The surface this binder covered was made mainly of β-strands and the short tail of an AsnC family protein from unclassified Candidatus Bathyarchaeota. The binder was a 125-residue nanobody, numbered here sequentially along its chain. Every structure and binding outcome below was predicted by computation, and none was measured.

Target: MSERPVKAYILAIVRRGTEHDVAQRIRKFEDVTEVLITYGMWDIAARIETESLGKLDKIITDIRRITEIEQTNTLIGA

Starting nanobody: EVQLQASGGGFVQPGGSLRLSCAASGYIGSFPAVGWFRQAPGKEREFVSAISTRGGPTTYYADSVKGRFTISRDNSKNTVYLQMNSLRAEDTATYYCAPAVGIGGEIFYYSLPYWGQGTQVTVSS

Computed backbone of the complex, before any changes:
Amino acid sequence: MSERPVKAYILAIVRRGTEHDVAQRIRKFEDVTEVLITYGMWDIAARIETESLGKLDKIITDIRRITEIEQTNTLIGA
Amino acid sequence: EVQLQASGGGFVQPGGSLRLSCAASGYIGSFPAVGWFRQAPGKEREFVSAISTRGGPTTYYADSVKGRFTISRDNSKNTVYLQMNSLRAEDTATYYCAPAVGIGGEIFYYSLPYWGQGTQVTVSS
Repeated sequence: MSERPVKAYILAIVRRGTEHDVAQRIRKFEDVTEVLITYGMWDIAARIETESLGKLDKIITDIRRITEIEQTNTLIGA
Repeated sequence: EVQLQASGGGFVQPGGSLRLSCAASGYIGSFPAVGWFRQAPGKEREFVSAISTRGGPTTYYADSVKGRFTISRDNSKNTVYLQMNSLRAEDTATYYCAPAVGIGGEIFYYSLPYWGQGTQVTVSS
């Protein structure tokens, strides 16, 4: 078992005008520690700290079910 | 889009050496960093090492490989190398390379759609 939390970011592009609503929905997910609305290539960056890669995958999969999300990328911490 | 391809794995005796290559299909500086990770059967993926692609090379190592592995790059070949020395049975794994980025002093990698099949390293007597 890992001796430290798995750290990740999920980056999202969302439907124009839904940035605040999607960010609030992402903040409610377990192990999401920070959500920022950004300008540039991505609209939202969310930090996740969780206990395993398996749990991380579940969290990301559930976030991706948010209808207004058009594209995501996941960054996994070393 | 620039893609990364790992190669150079093989079979080696404990104490032996291997050199892995991570070749980019285009300009490697398109990523701020490139990293290696590994996965053994039945275990979770594990960070091994990373190197910045811009400026003077900044290198990062997991504690389990410090002093034994050396990451380097050759910008003229758009390739990152991992020199693995003093190999042990626990180094047996599939090794993958992936684009990486530093955020707040931490190294992050893109998820698996950006990683190839990897290259197998087997350390056995």

The nanobody's CDR3 lay along the target's last strand and tail, with backbone hydrogen bonds from Ile107, Tyr109 and Ser111 to target Ala78, Ile76 and Thr74, respectively. Each mutant was built on the baseline, the best design so far.

The first mutant, F108H/S111R, reduced predicted target engagement. Binder Phe108 had rested against target Lys7, Ala8, Tyr9, Leu75, Ile76 and Gly77, and Ser111 against Thr74. The mutant could not be placed reliably, so its contacts were unknown. Polar histidine may have suited the largely nonpolar patch less well.

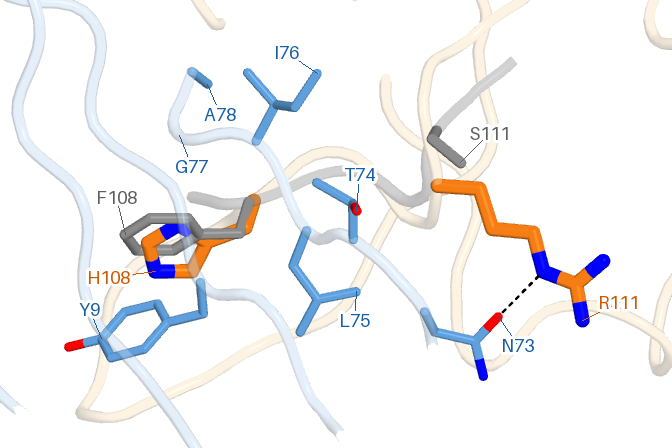
F108H/S111R near target Tyr9 and Asn73 through Ala78, with old side chains gray, new ones orange and target residues blue. The close-ups each come from a single predicted structure, whose polar contacts are dashed; a bond that most other predictions lack is treated as absent in the text.

Versus the baseline, F108L/Y109R/S111L/Y114H was predicted to bind worse. It altered the binder's Phe108 ring, two strand-pairing residues, and Tyr114, which had only grazed target Asn73. No dependable complex emerged, and no single substitution could be blamed.

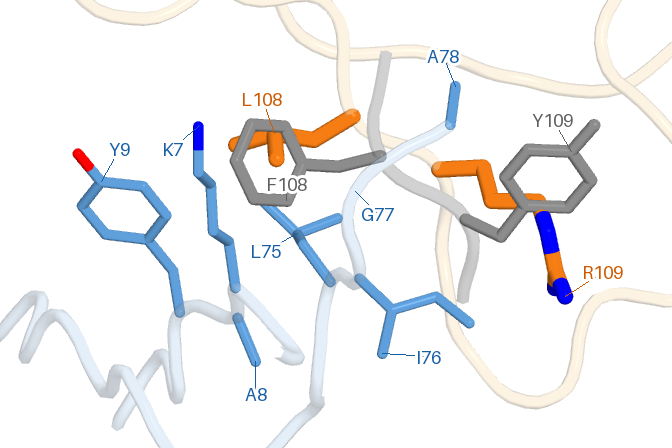
F108L/Y109R beside target Lys7 through Tyr9 and Leu75 through Ala78.

Given F108N/S111Q, the nanobody was expected to fall short of the baseline. Its position became uncertain, plausibly because a small amide could not replace the phenyl ring against target Tyr9 and Leu75.

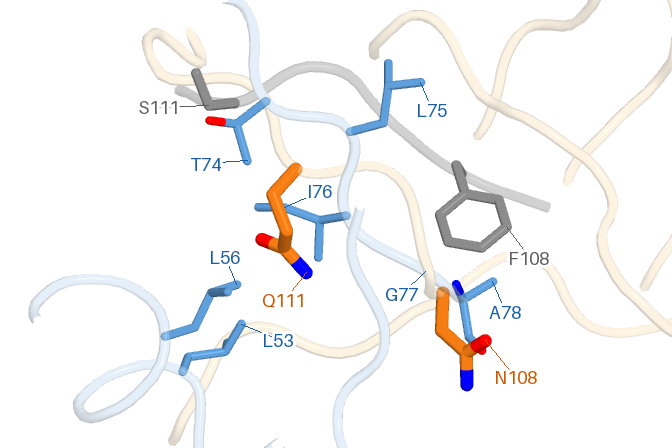
F108N/S111Q, overlaid on the baseline pose, near target Leu53, Leu56 and Thr74 through Ala78.

The computed verdict on F108G/Y110E was detrimental. Binder Tyr110 had leaned on target Asn73 and Leu75. Removing both rings and adding a charge probably stripped nonpolar cover from Leu75, though the model was too uncertain to show it.

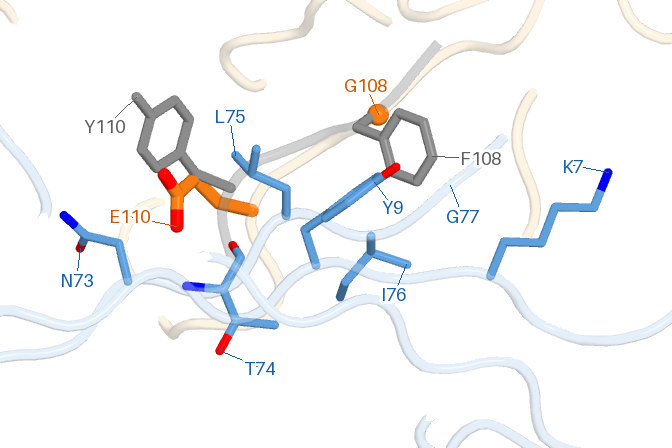
F108G/Y110E, overlaid on the baseline pose, near target Lys7, Tyr9 and Asn73 through Gly77.

With I103V/F108L/Y110I/S111P, predicted affinity sank below the baseline, and no binding mode stood out. The binder side chains covering target Tyr9 and Leu75 shrank. Proline also lacks an amide hydrogen, a likely handicap where the backbone had paired with target Thr74.

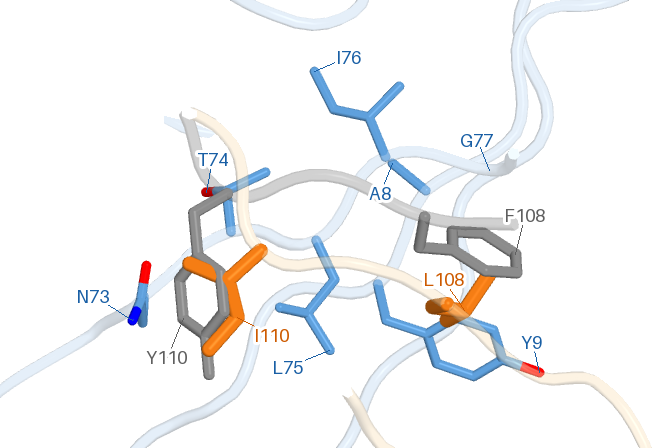
F108L/Y110I near target Ala8, Tyr9 and Asn73 through Gly77.

I107F/Y109W/Y110L/S111N weakened modelled binding. Phe108 remained, yet the complex was poorly defined. Bulkier rings by target Ala78 and Ile76 might have disturbed strand pairing, or Leu110 might have covered target Leu75 less well.

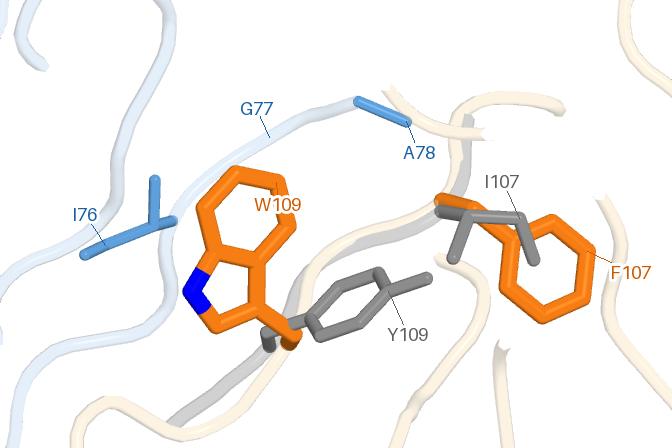
Y109W/I107F beside target Ile76, Gly77 and Ala78.

I107L/Y110W/S111A improved predicted engagement and became the baseline. Binder Leu107 kept the backbone bond and packing with target Ala78. Trp110 lay on target Leu75 but no longer on Asn73, while Ala111 kept its hold on Thr74 and added Ile76. Framework Glu44 stopped packing against target Leu53. A broader ring and a nonpolar methyl plausibly suited this hydrophobic strand, but their contributions were not separated.

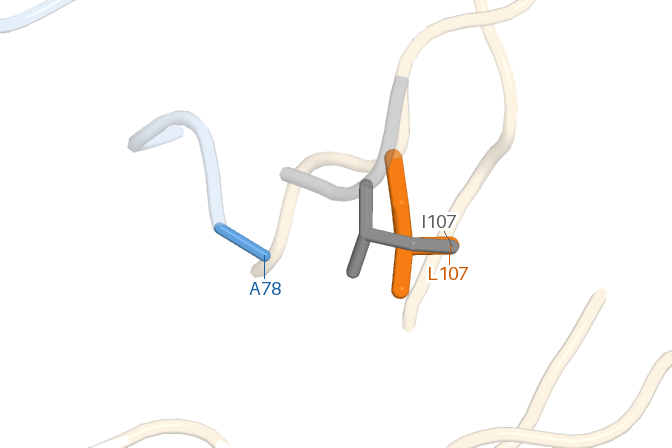
I107L beside target Ala78.

Against this new baseline, E106D/Y109N was predicted to bind far worse. Binder Glu106 had formed salt bridges with target Lys7 and Arg47, and Tyr109 now packed against Ile76 and Ala78 besides making its backbone bond. The mutant had no trustworthy pose. Aspartate kept the charge but shortened its reach, while asparagine gave up the ring, perhaps the costlier change.

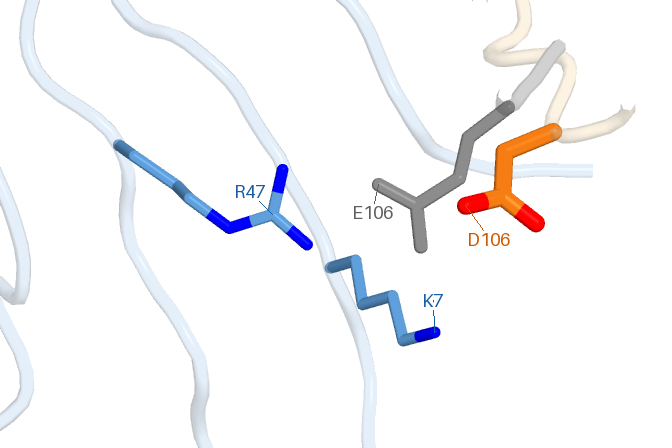
E106D, overlaid on the baseline pose, near target Lys7 and Arg47.

Given I103T/Y109L/L112I, binding was expected to fall far short, and the nanobody's placement was unclear. Threonine brought polarity to the contact with target Tyr9, and leucine removed the ring by Ile76; either might have mattered. Binder Leu112 had made no lasting contact.

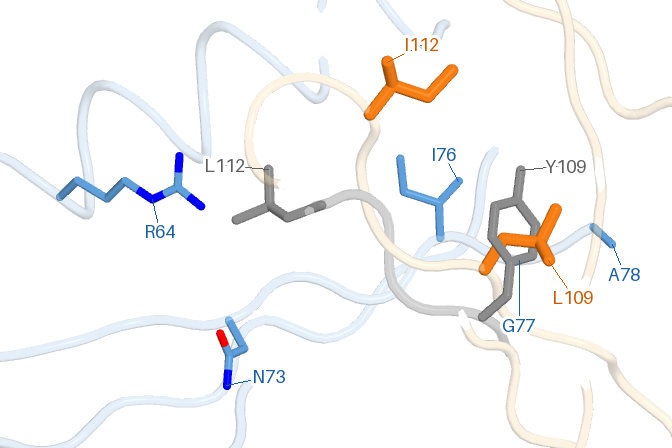
Y109L/L112I near target Arg64, Asn73 and Ile76 through Ala78.

F108L/Y109N was computed to be strongly detrimental, leaving no credible complex. It removed neighboring binder rings that had together covered target Leu75 through Ala78, and the smaller replacements presumably could not supply that packing.

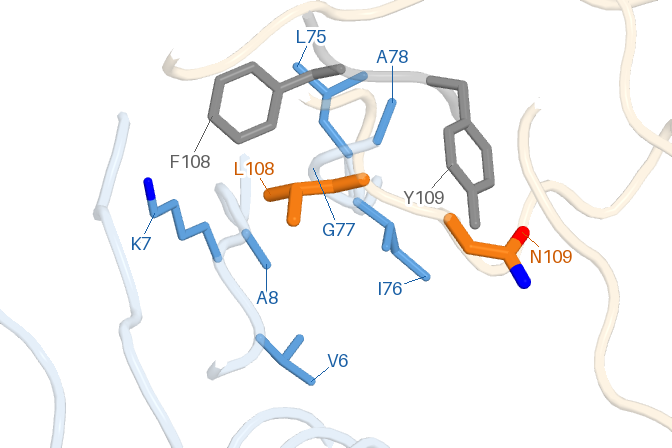
F108L/Y109N, overlaid on the baseline pose, near target Val6 through Ala8 and Leu75 through Ala78.

Predicted affinity for V101L/I103P/L107Y/L112G dropped far below the baseline. Binder Val101, Ile103 and Leu107 had touched target Leu75, Tyr9 and Ala78, respectively. Proline and glycine could also have reshaped the loop, but without a reliable structure the cause stayed open.

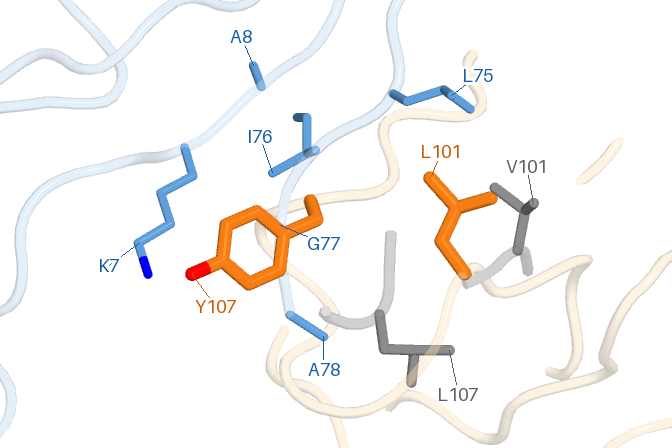
L107Y/V101L, overlaid on the baseline pose, near target Lys7, Ala8 and Leu75 through Ala78.

G102R/F108Y/Y109F/W110Y greatly weakened modelled binding and left the pose unresolved. All three rings along the target strand stayed aromatic, so aromaticity alone was not enough. The added hydroxyl at 108 may have fitted poorly, or arginine may have disturbed the loop at binder Gly102, which had no persistent target contact.

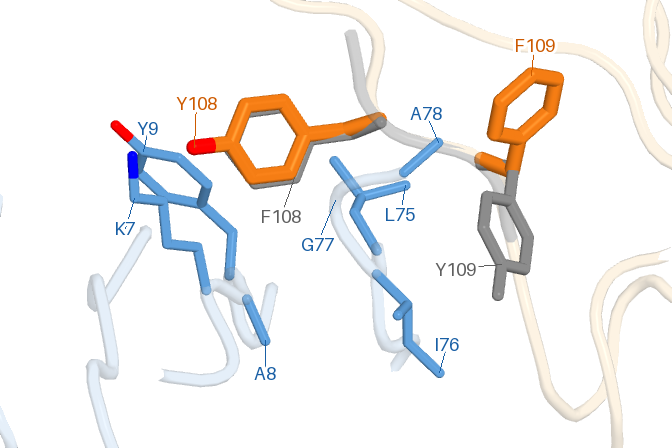
F108Y/Y109F beside target Lys7 through Tyr9 and Leu75 through Ala78.

I103V/L107Q/F108L/Y109W sharply reduced predicted engagement, with no convincing placement. It trimmed both binder side chains on target Tyr9, put a polar group by Ala78 and enlarged the ring by Ile76. Lost hydrophobic fit was a reasonable guess.

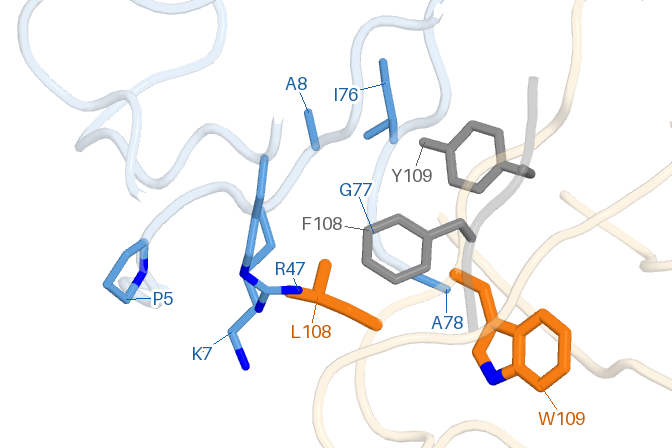
F108L/Y109W, overlaid on the baseline pose, near target Pro5, Lys7, Ala8, Arg47 and Ile76 through Ala78.

Versus the baseline, I103V/L112V was predicted to bind far worse, and its contacts could not be read. Each side chain lost only one carbon. Val103 may have fallen short of target Tyr9, or Val112 may have altered the loop's own packing.

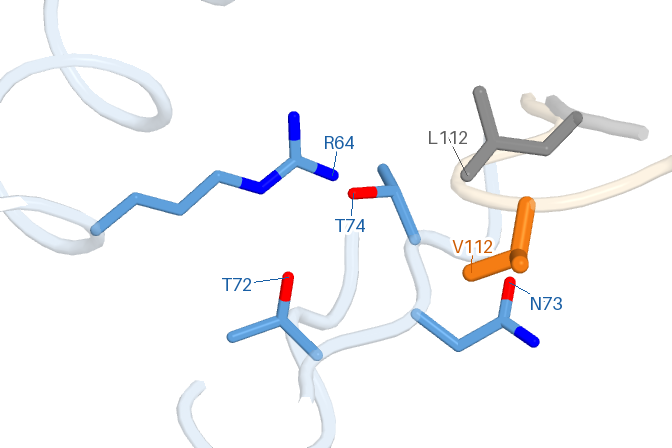
L112V, overlaid on the baseline pose, near target Arg64 and Thr72 through Thr74.

Given P57G/G102V/L107I/P113A, the mutant was expected to far surpass the baseline, which it replaced. Restored Ile107 held target Ala78 just as leucine had. Binder positions 57 (CDR2), 102 and 113 had no stable target contact before or after, yet Trp110 gained packing on target Leu11 and Asn73. Exchanging prolines and a glycine changes backbone freedom, so CDR3 may have settled into a better fit.

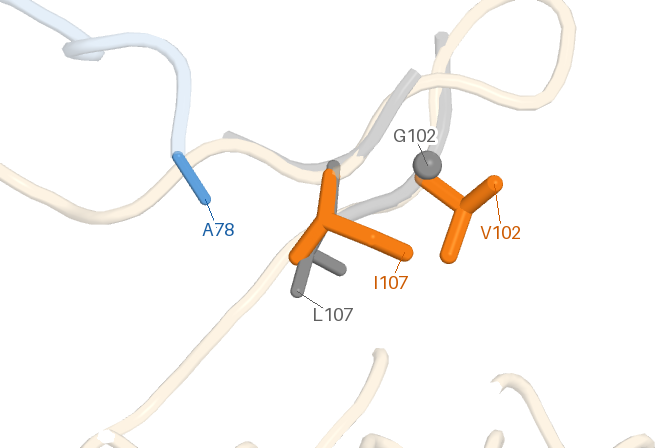
L107I/G102V, with target Ala78.

The computed effect of I103V/F108I was severely detrimental, and the complex lost definition. Both binder residues had packed on target Tyr9. Their replacements were hydrophobic but smaller, suggesting that size and shape mattered there.

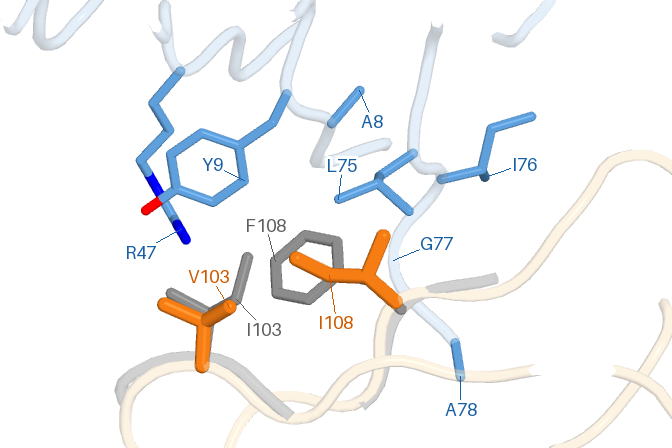
F108I/I103V, overlaid on the baseline pose, near target Ala8, Tyr9, Arg47 and Leu75 through Ala78.

With E106D/A111R, predicted affinity rose above the baseline, and both substitutions were kept. Binder Asp106 retained the salt bridge to target Lys7 but lost Arg47. Arg111 preserved the contacts with target Thr74 and Ile76 and reached a helix, packing on Ile60 and forming a salt bridge with Asp57. Trp110 added target Thr74, while Phe108 lost Ala8. Arginine's long stem and charged tip probably drove the gain, though it was never tested alone. Both residues had appeared in losing mutants, whose accompanying F108H or Y109N may therefore have done the damage.

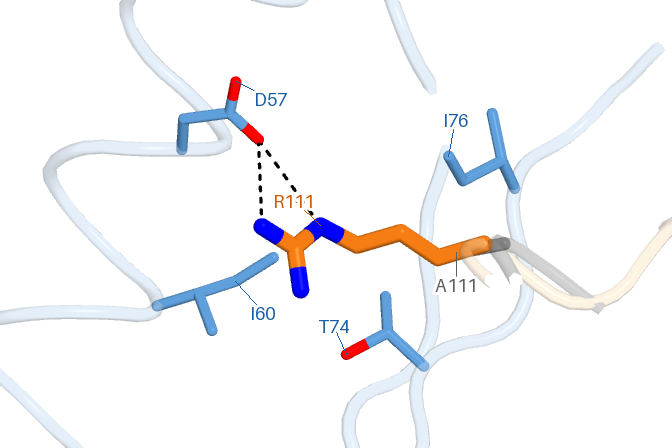
A111R near target Asp57, Ile60, Thr74 and Ile76.

That mutant was the best overall, predicted to bind far better than the start and with a confidently modelled interface. Its net substitutions were P57G/G102V/E106D/Y110W/S111R/P113A.

Final nanobody: EVQLQASGGGFVQPGGSLRLSCAASGYIGSFPAVGWFRQAPGKEREFVSAISTRGGGTTYYADSVKGRFTISRDNSKNTVYLQMNSLRAEDTATYYCAPAVVIGGDIFYWRLAYWGQGTQVTVSS

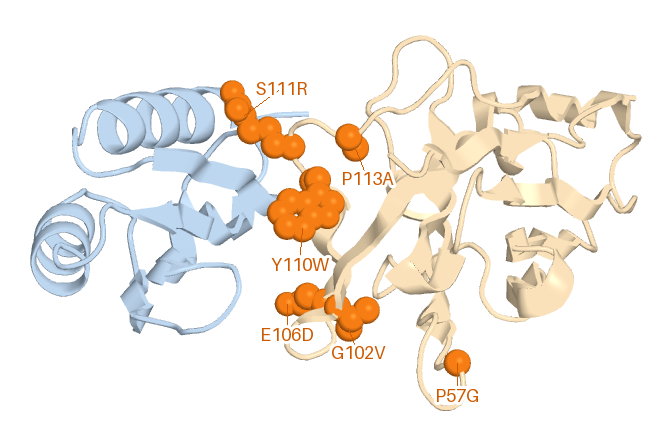
The whole final complex, with the target pale blue, the binder pale orange and side chains that differ from the start as orange spheres.

For this target, the predictions favored a CDR3 that paired its backbone with Thr74, Ile76 and Ala78 through binder positions 111, 109 and 107. Around that strand they favored close nonpolar packing: binder Phe108 and Ile103 on target Tyr9, Val101 and Phe108 on Leu75, Trp110 across Leu11 and Leu75, Tyr109 on Ile76, and Ile107 with framework Phe47 on Ala78. At the edges, they favored an acid at binder 106 facing target Lys7 and an arginine at 111 reaching Asp57 and Ile60.

They disfavored smaller or more polar side chains in the hydrophobic center, and probably proline in the paired strand. Every mutant that altered binder 103, 108, 109 or 112 fared worse, even with conservative replacements. Since substitutions always came in groups, those positions were grounds for caution rather than individually proven requirements.